# Designing a minibinder against a Burkholderia PemK/MazF toxin

A loop phenylalanine, next to an arginine, is the landmark of this site on a type II toxin-antitoxin PemK/MazF family toxin from Burkholderia pyrrocinia. The binder was a 92-residue miniprotein. All structures and effects described here were computed from models of the interface, and none was measured.

Target sequence: MTGSQPHLHVVLSNPIAVVNKGKRPCVVVVNFSSIKGTRFDDLTCVFSPQDHRYFRHKSFVFYAMADVEFADAVMQNVSTGIWPQDADFTAGQISRIKAGLLVSQATPTYISSLPI

Starting binder: DRDRDEDDDDDDDELVLDAFNLFLGGDKDDGGSRILMLYISEEGWLERKKKAMLRLFELRLKDVDDEDDFREFVEELVDFALDDLDGPDDSQ

Backbone model:
Amino acid sequence: MTGSQPHLHVVLSNPIAVVNKGKRPCVVVVNFSSIKGTRFDDLTCVFSPQDHRYFRHKSFVFYAMADVEFADAVMQNVSTGIWPQDADFTAGQISRIKAGLLVSQATPTYISSLPI
Amino acid sequence: DRDRDEDDDDDDDELVLDAFNLFLGGDKDDGGSRILMLYISEEGWLERKKKAMLRLFELRLKDVDDEDDFREFVEELVDFALDDLDGPDDSQ
Repeated sequence: MTGSQPHLHVVLSNPIAVVNKGKRPCVVVVNFSSIKGTRFDDLTCVFSPQDHRYFRHKSFVFYAMADVEFADAVMQNVSTGIWPQDADFTAGQISRIKAGLLVSQATPTYISSLPI
Repeated sequence: DRDRDEDDDDDDDELVLDAFNLFLGGDKDDGGSRILMLYISEEGWLERKKKAMLRLFELRLKDVDDEDDFREFVEELVDFALDDLDGPDDSQ
């Protein structure tokens, strides 16, 4: 049984070159996890249902899972509807999420060292 | 790729940036995009999750004080690993 839920991702950068990804530009993405009340919660950047319609519960940015995606693949999957687009975050919310990439100890070093 | 010799390959990054921002609504001057996407792939998702869980295990293990705390640590890790990350409970 694969009761997989869609996972909200936020793109945090312009397309950039990434070492070991070849010539195709990449964008940095992060996703979210619900707060569980455990030591694995990362309270660096937290959102509530009032902040964006996607959240049904208080959630945090899951910086340990931060990664890159090929920019062309993002454009293709969004344009074909494979990756549905949701409402934008505000500029202030994006700024908070981006700042957290450098604050959270969970962010992989390969991500936190990118020029975004 | 032979066709790319006549293309302006040095301009491809600017074209990708322009297309990305025009098509998807980002702000290229802000250095960020507000593109929100739903990612549905159990195999790709699970591999990313496994890597993230290993990183969290390594980061948090050094904060464990004793055997009872280690048991709790493992229970919390397993609970987190079994959870569908950012999977809202729509029905309950």

That landmark, target Phe40, was surrounded by Leu56, Phe73, Leu77 and Phe80 from the binder's second and third helices. The binder's first helix covered a separate hydrophobic patch around target Val74, and its acidic tail reached target Lys36 and Arg56.

## The helices and their neighbours

The first variant was L38F+L77R. Binder Leu38, on the strand, only grazed target His7, Leu8, Trp83 and Pro84, while Leu77 rested on target Phe40. The pair was predicted to impair binding. The new phenylalanine made a backbone hydrogen bond with target His9 and met Val11, Val78 and Trp83, and the arginine still reached Phe40. A charge in that hydrophobic cluster may have been costly, but neither change was tested alone.

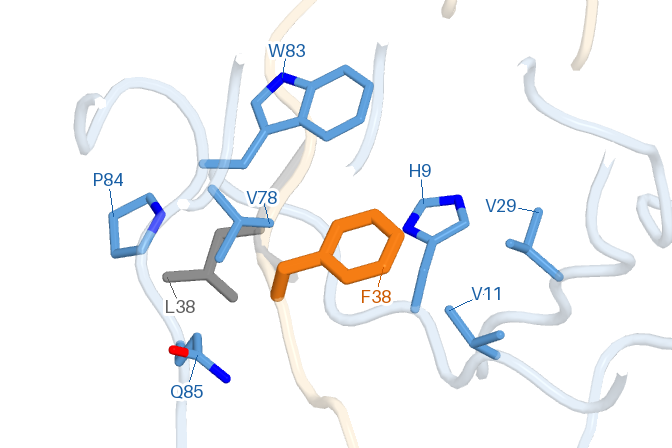
L38F near target His9, Val11, Val78 and Trp83, with the old side chain gray, the new one orange and target residues blue. Only one of the repeated predictions is pictured each time, with dashes for its possible hydrogen bonds; some don't hold up in repeat predictions, and the text doesn't count them.

Next came F20A+L24I+A52G+D83H. Binder Phe20 had covered target Pro15, Val27, Ala71, Val74 and Met75, and Leu24 touched Val78. Binder Ala52 sat against target Phe62, Ala64 and Met65, and Asp83 paired with Lys36. Predicted binding was reduced, and the pose shifted. The binder's Ala20 and His83 had no lasting contacts, Gly52 hardly reached its neighbours, and Ile24 moved to target Val11. Losing the large Phe20 ring was a plausible cause.

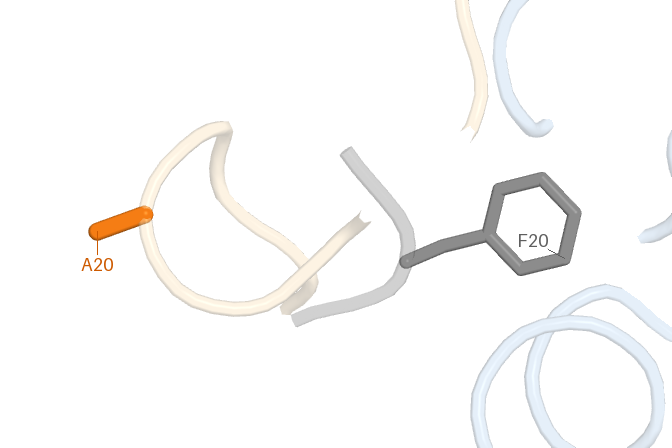
F20A, with the old binder overlaid on the new pose and no target residue near enough to draw.

L17Y+W45H replaced binder Leu17, which touched target Asn14 and Pro15, and Trp45, which lay against target His7, His9, Asn31 and Met65. This was predicted to be tolerated, and the starting design remained the current lead. The tyrosine kept Pro15, while the histidine kept His7 and Met65 and hydrogen-bonded to His7. A smaller, polar ring apparently could stand in for tryptophan.

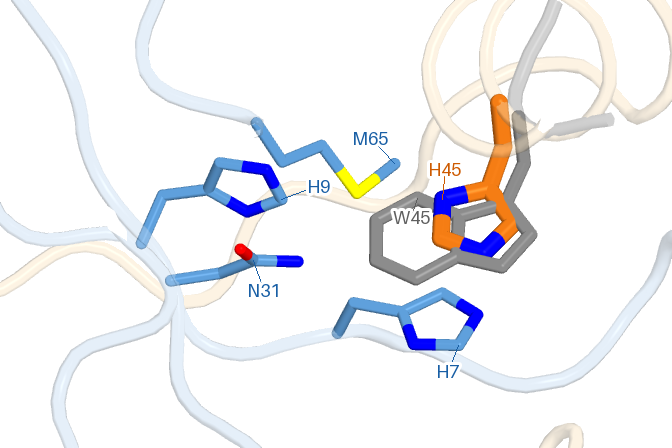
W45H among target His7, His9, Asn31 and Met65.

L17F+R55F changed binder Leu17 again, along with Arg55, which hydrogen-bonded to the backbone of target Gln105, Ala106 and Thr107 and touched Pro108. Predicted binding was about unchanged. Binder Phe17 met target Pro15 and Phe55 met Ala106, so the arginine's hydrogen bonds seemed dispensable in this setting.

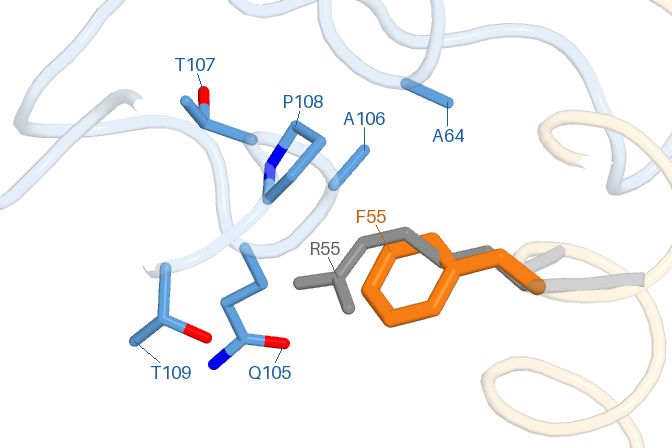
R55F beside target Ala64 and the Gln105 to Thr109 stretch.

In L17Y+D89L, binder Leu17, beside target Asn14 and Pro15, changed together with Asp89, which just brushed target His57. Both changes together were predicted to be tolerated, and neither was kept. The tyrosine spread over target Pro15, Ile16 and Pro25, and the new leucine found no partner. Binder position 17 looked permissive toward aromatic rings.

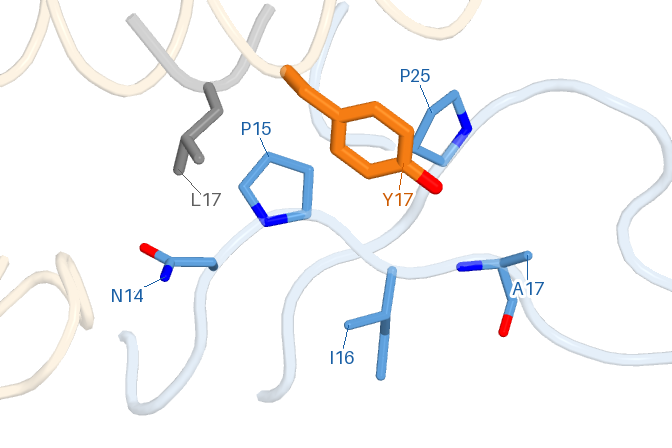
L17Y near target Asn14, Pro15, Ile16 and Pro25.

## The strand and its flanking loops

L24I+L38I+D83L+S91R involved binder Leu24 on target Val78, the loosely placed Leu38, Asp83 in its salt bridge with target Lys36, and the unengaged Ser91. This variant was a better predicted binder and became the current lead. Binder Ile38 made a backbone hydrogen bond with target His9 and nestled against Val78, Trp83 and Gln85. Binder Ile24 and Leu83 made no persistent contact, and Arg91 skimmed target Arg56 and His57. Isoleucine favors strand geometry and may have helped the pairing, though no change was isolated.

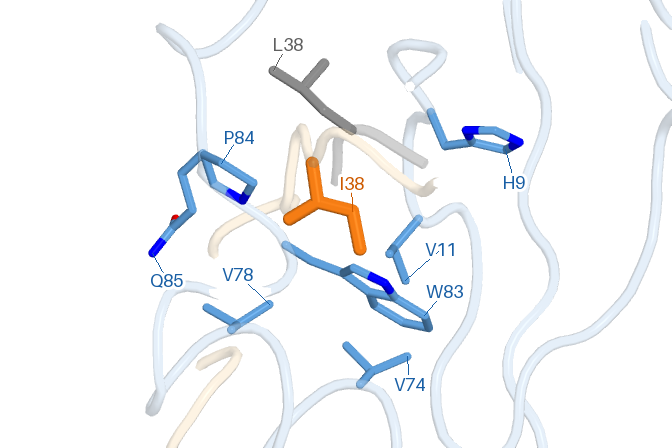
L38I near target His9, Val78, Trp83 and Gln85, with the old binder overlaid on the new pose.

R34K+M37K+I38Y+E76V followed. Binder Arg34 paired with target Asp88, and Met37 lay among target Leu8, Val10, Asp88 and Phe89, with a backbone bond to Asp86. Binder Ile38 bonded to target His9, and Glu76 to target Arg39. The variant was far less likely to bind, by the model. The pose moved, both backbone bonds disappeared, and so did both salt bridges. Lysine in a largely hydrophobic pocket and a bulky tyrosine next door probably disturbed the strand.

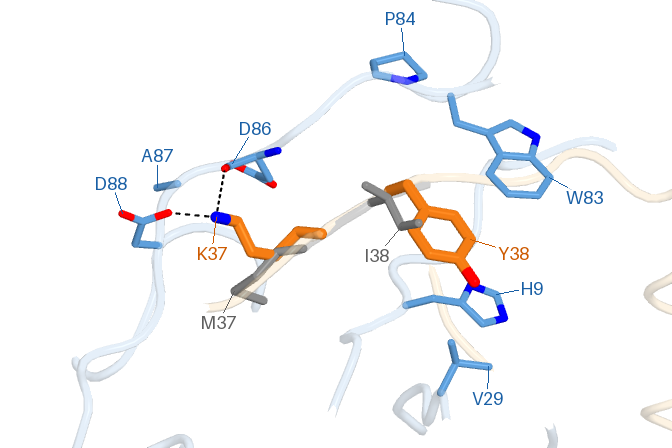
M37K and I38Y near target His9, Trp83, Asp86 and Asp88.

S41T+W45Y changed binder Ser41, which lightly touched target Ser4, Gln5, Pro6 and Trp83, and Trp45, now against target His7 and Met65. Predicted binding was greatly improved, and both changes entered the current lead. The threonine settled on target Ser4. The tyrosine retained His7 and Met65 and added a hydrogen bond to target Asn31, while binder Asp84 and Leu85 gained bonds to target His7 and Lys36. Tyrosine may have offered a polar tip at a distance histidine could not reach, but threonine could share the credit.

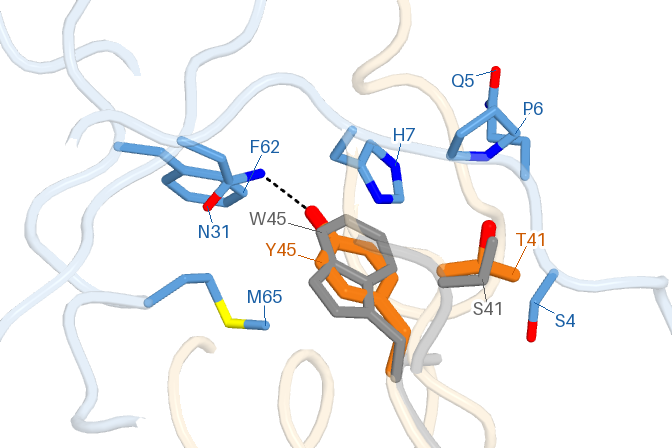
W45Y and S41T near target Ser4, His7, Asn31 and Met65.

## The tail and the strand

F23L+L56E+D84Y+D89Y touched several regions. Binder Phe23 lay on target Met75 and Val78, and Leu56 on target Phe40, Ala64 and Ala106. In the tail, Asp84 hydrogen-bonded to target Gln5 and His7, and Asp89 paired with target Arg56. The set was predicted to be severely damaging. No reliable placement of the binder emerged, so new contacts could not be read. Burying glutamate beside target Phe40 was one suspect, and losing the tail's polar bonds another.

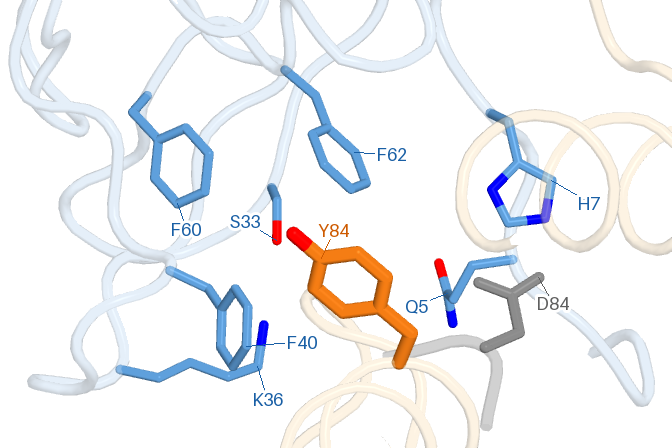
D84Y with target Gln5, His7, Ser33 and Lys36.

K28E+I35V+Y39R+I40M replaced the unengaged binder Lys28, and Ile35, which touched target Asp88 and Ile94. Binder Tyr39 lay against target Leu8, Tyr54 and Pro84 through Asp86, while Ile40 bonded to the backbone of target His7 and touched His9, Glu69 and Trp83. The result was a much poorer predicted binder. Yet the methionine kept those contacts and the arginine formed a salt bridge with target Asp86. The glutamate stayed free, the valine kept only Ile94, and binder Met37 and Ile38 lost target Leu8 and Val78, suggesting a looser strand.

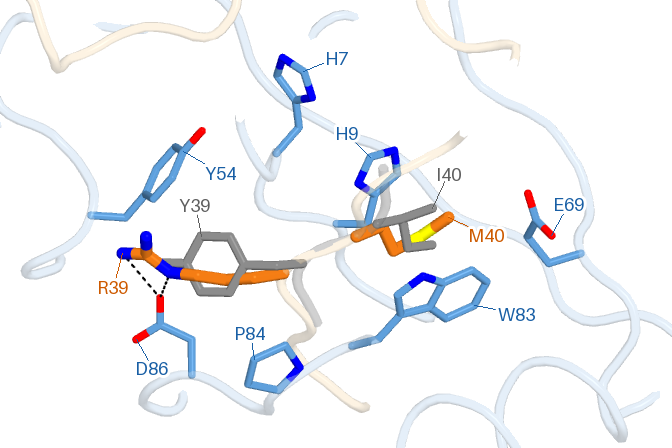
Y39R and I40M near target His7, His9, Tyr54, Trp83 and Asp86.

In R34V+Y39P, binder Arg34 had been hydrogen-bonded to target Asn14, and Tyr39 to Asp86 and the Pro84 backbone. Predicted binding was sharply reduced. In a shifted pose, the valine reached target Leu8 and Phe89, the proline touched only His7, and binder Leu36 and Met37 lost backbone bonds. Proline lacks an amide hydrogen, so it likely broke the strand pairing.

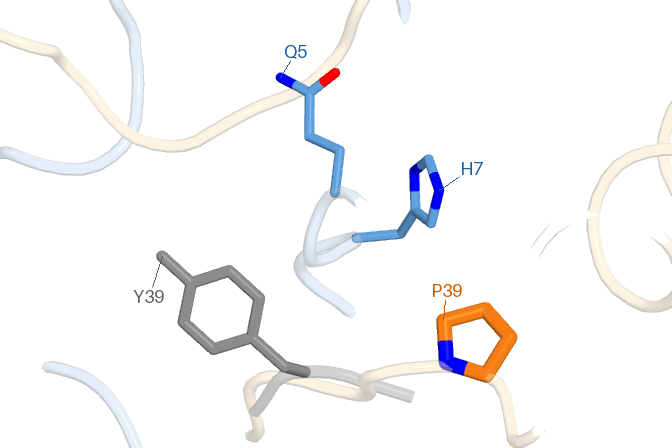
Y39P near target Gln5 and His7, with the old binder overlaid on the new pose.

I40M+P88V altered binder Ile40, against target His9, Glu69 and Trp83, and Pro88, against target Tyr54. It was predicted to impair binding heavily. Methionine again preserved the local contacts, but the valine moved to target Gln5, and binder Asp84 and Leu85 lost their bonds to target His7 and Lys36. Proline may have held the tail in shape, although a cost from methionine could not be excluded.

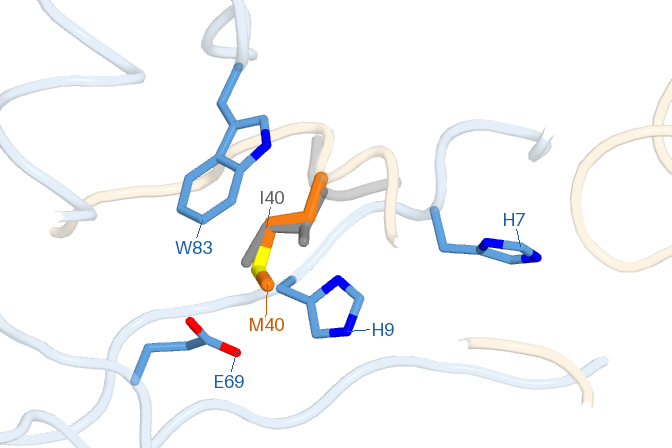
I40M beside target His7, His9, Glu69 and Trp83.

## Helices 2 and 3 and the adjoining segments

R55E+L56A+P88V+Q92T replaced binder Arg55, bonded to the backbone of target Ala64 and Ala106, and Leu56, resting on target Phe40. Binder Pro88 and Gln92 had touched target Tyr54 and Lys36. Predicted binding was greatly reduced. The glutamate and threonine had no partners, the alanine scarcely reached Phe40, and the valine moved to target Pro6. Thinner hydrophobic cover and a rearranged tail may both have contributed.

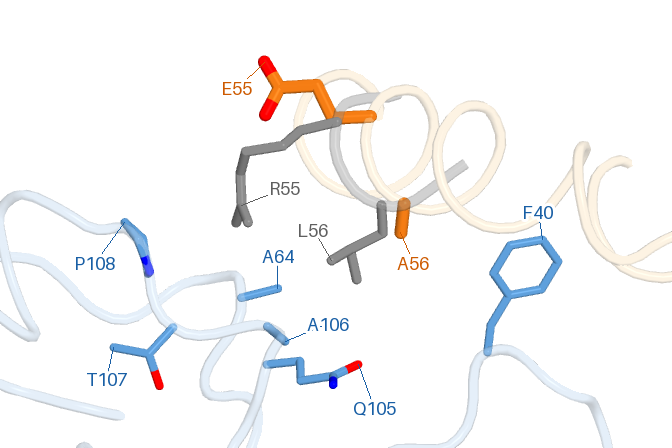
R55E and L56A near target Phe40, Ala64, Ala106 and Pro108.

F80L+R91K changed binder Phe80, which met target Lys36, Phe40 and Phe62, and Arg91, which touched target His57. This variant was less likely to bind, by the model. Leucine kept both phenylalanines but lost Lys36, and the new lysine made no lasting contact. The smaller leucine perhaps filled the aromatic cluster less completely.

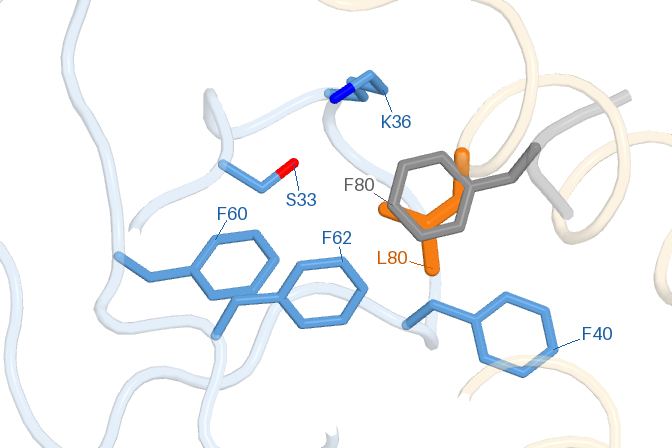
F80L among target Lys36, Phe40, Phe60 and Phe62.

M37G+Y39P+I40M+R91Q involved binder Met37, Tyr39 and Ile40, whose backbones bonded to target Asp86, Pro84 and His7, plus Arg91 at target His57. It was predicted to be highly damaging. The strand slipped, with binder Gly37 now bonding to target Pro84 and Ile38 to His7. The proline met target Pro6 and Trp83, and the methionine kept only His9. New glutamine bonds to target Arg56 and Ser59 evidently could not offset a strand weakened by glycine and proline.

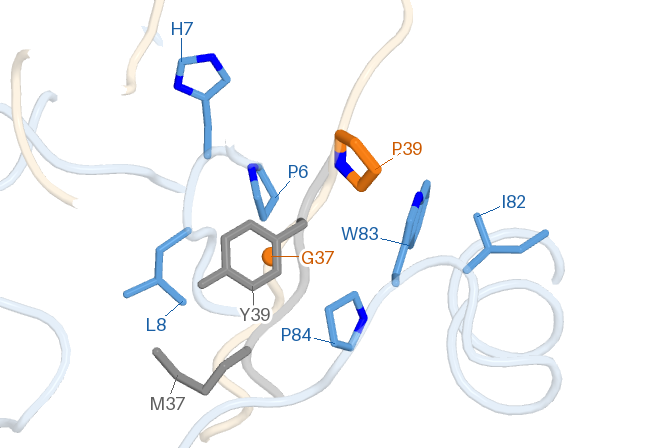
Y39P and M37G near target Pro6, Trp83 and Pro84, with the old binder overlaid on the new pose.

Y39F+R55K+D69A+E76P changed binder Tyr39, hydrogen-bonded to target Asp86, and Arg55, bonded to the target backbone, along with Asp69 and Glu76, both salt-bridged to target Arg39. The variant was a far poorer predicted binder. Phenylalanine kept most of the tyrosine's packing without the Asp86 bond, while the other new residues lost touch with the target. Removing both acids and putting proline into helix 3 offered a likely explanation.

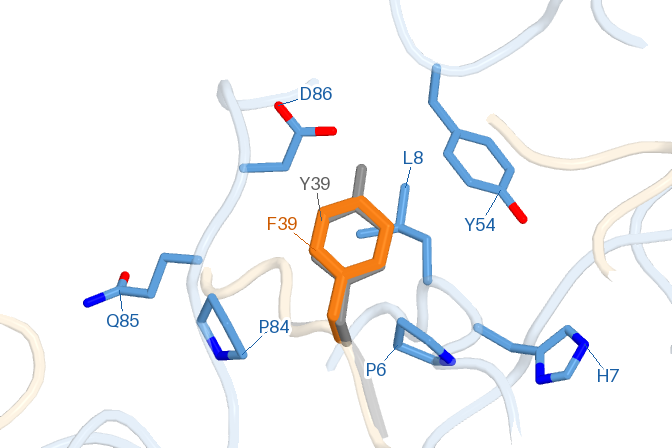
Y39F near target Leu8, Tyr54, Pro84 and Asp86.

R34V+K49V replaced binder Arg34, bonded to target Asn14, and Lys49, which lay along target Phe62 and Met65. Predicted binding was strongly reduced. Binder Val34 only grazed target Val11 and Ser13, and Val49 kept Met65 alone. Binder Met53 also lost target Phe40, hinting that short, branched valine unsettled helix 2.

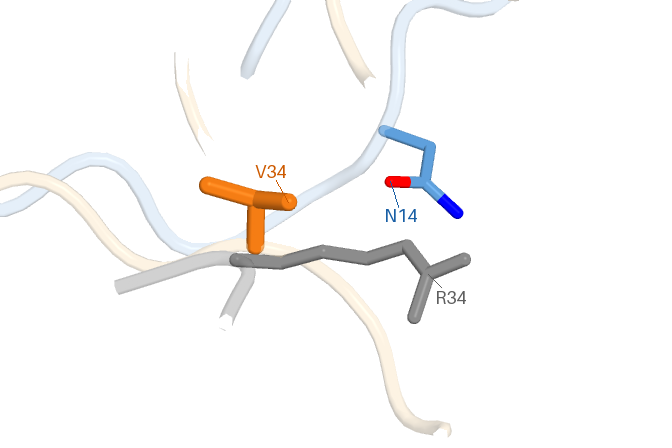
R34V beside target Asn14.

K49V+A52S changed binder Lys49, on target Phe62 and Met65, together with Ala52, on target Ala64. The pair was predicted to impair binding severely. Valine again lost Phe62, serine touched Ala64 and Met65, and binder Met53 left both target phenylalanines. Binder Arg48 also lost its salt bridge to target Asp67. The shared K49V change was a reasonable suspect, though never tested alone.

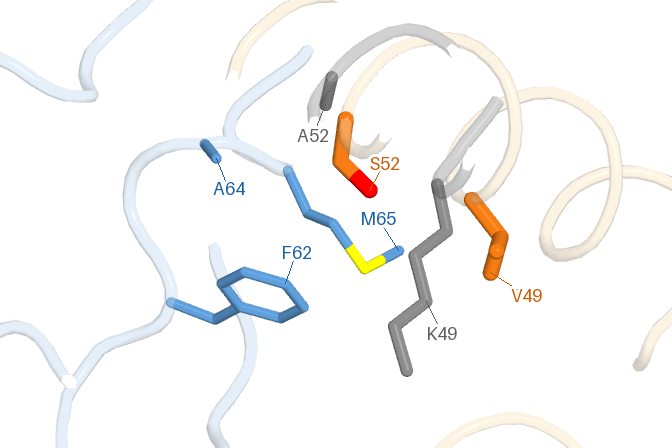
A52S and K49V near target Phe62, Ala64 and Met65.

## The whole interface

The best design carried L24I+L38I+S41T+W45Y+D83L+S91R. It was a far better predicted binder than the start, with a confidently modelled interface.

Final binder: DRDRDEDDDDDDDELVLDAFNLFIGGDKDDGGSRILMIYITEEGYLERKKKAMLRLFELRLKDVDDEDDFREFVEELVDFALLDLDGPDDRQ

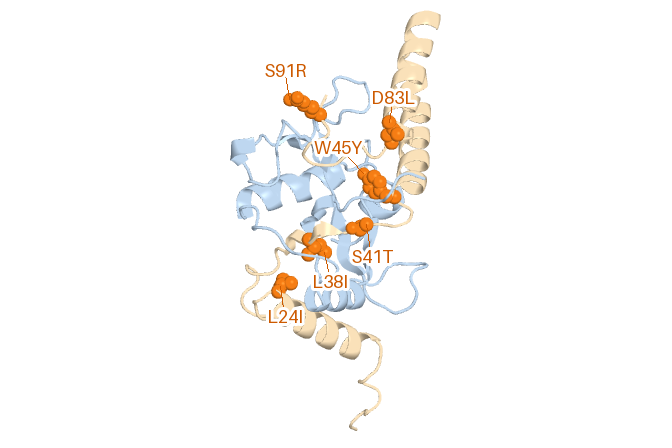
The final complex, with the target pale blue, the binder pale orange and side chains that differ from the start as orange spheres.

The predictions favored a binder strand pairing with target His7, His9 and Val11 on one side and Pro84 and Asp86 on the other, carrying Met37, Ile38, Tyr39 and Ile40. Just beyond it, they favored binder Thr41 together with Tyr45, which bonded to target Asn31.

They also favored hydrophobic cover for target Phe40 and Phe62, from binder Met53, Leu56, Phe73, Leu77 and Phe80, with the long Lys49 alongside. Binder Phe20 suited the patch around target Val74, Asp69 and Glu76 suited target Arg39, and Asp84 and Pro88 suited the tail. Binder position 17 accepted aromatic rings.

Since changes always came in groups, individual preferences remained inferences. The predictions argued against proline or glycine in the strand, bulky rings at binder position 38, methionine at 40, valine at 34, 49 or 88, and charged or smaller side chains around target Phe40.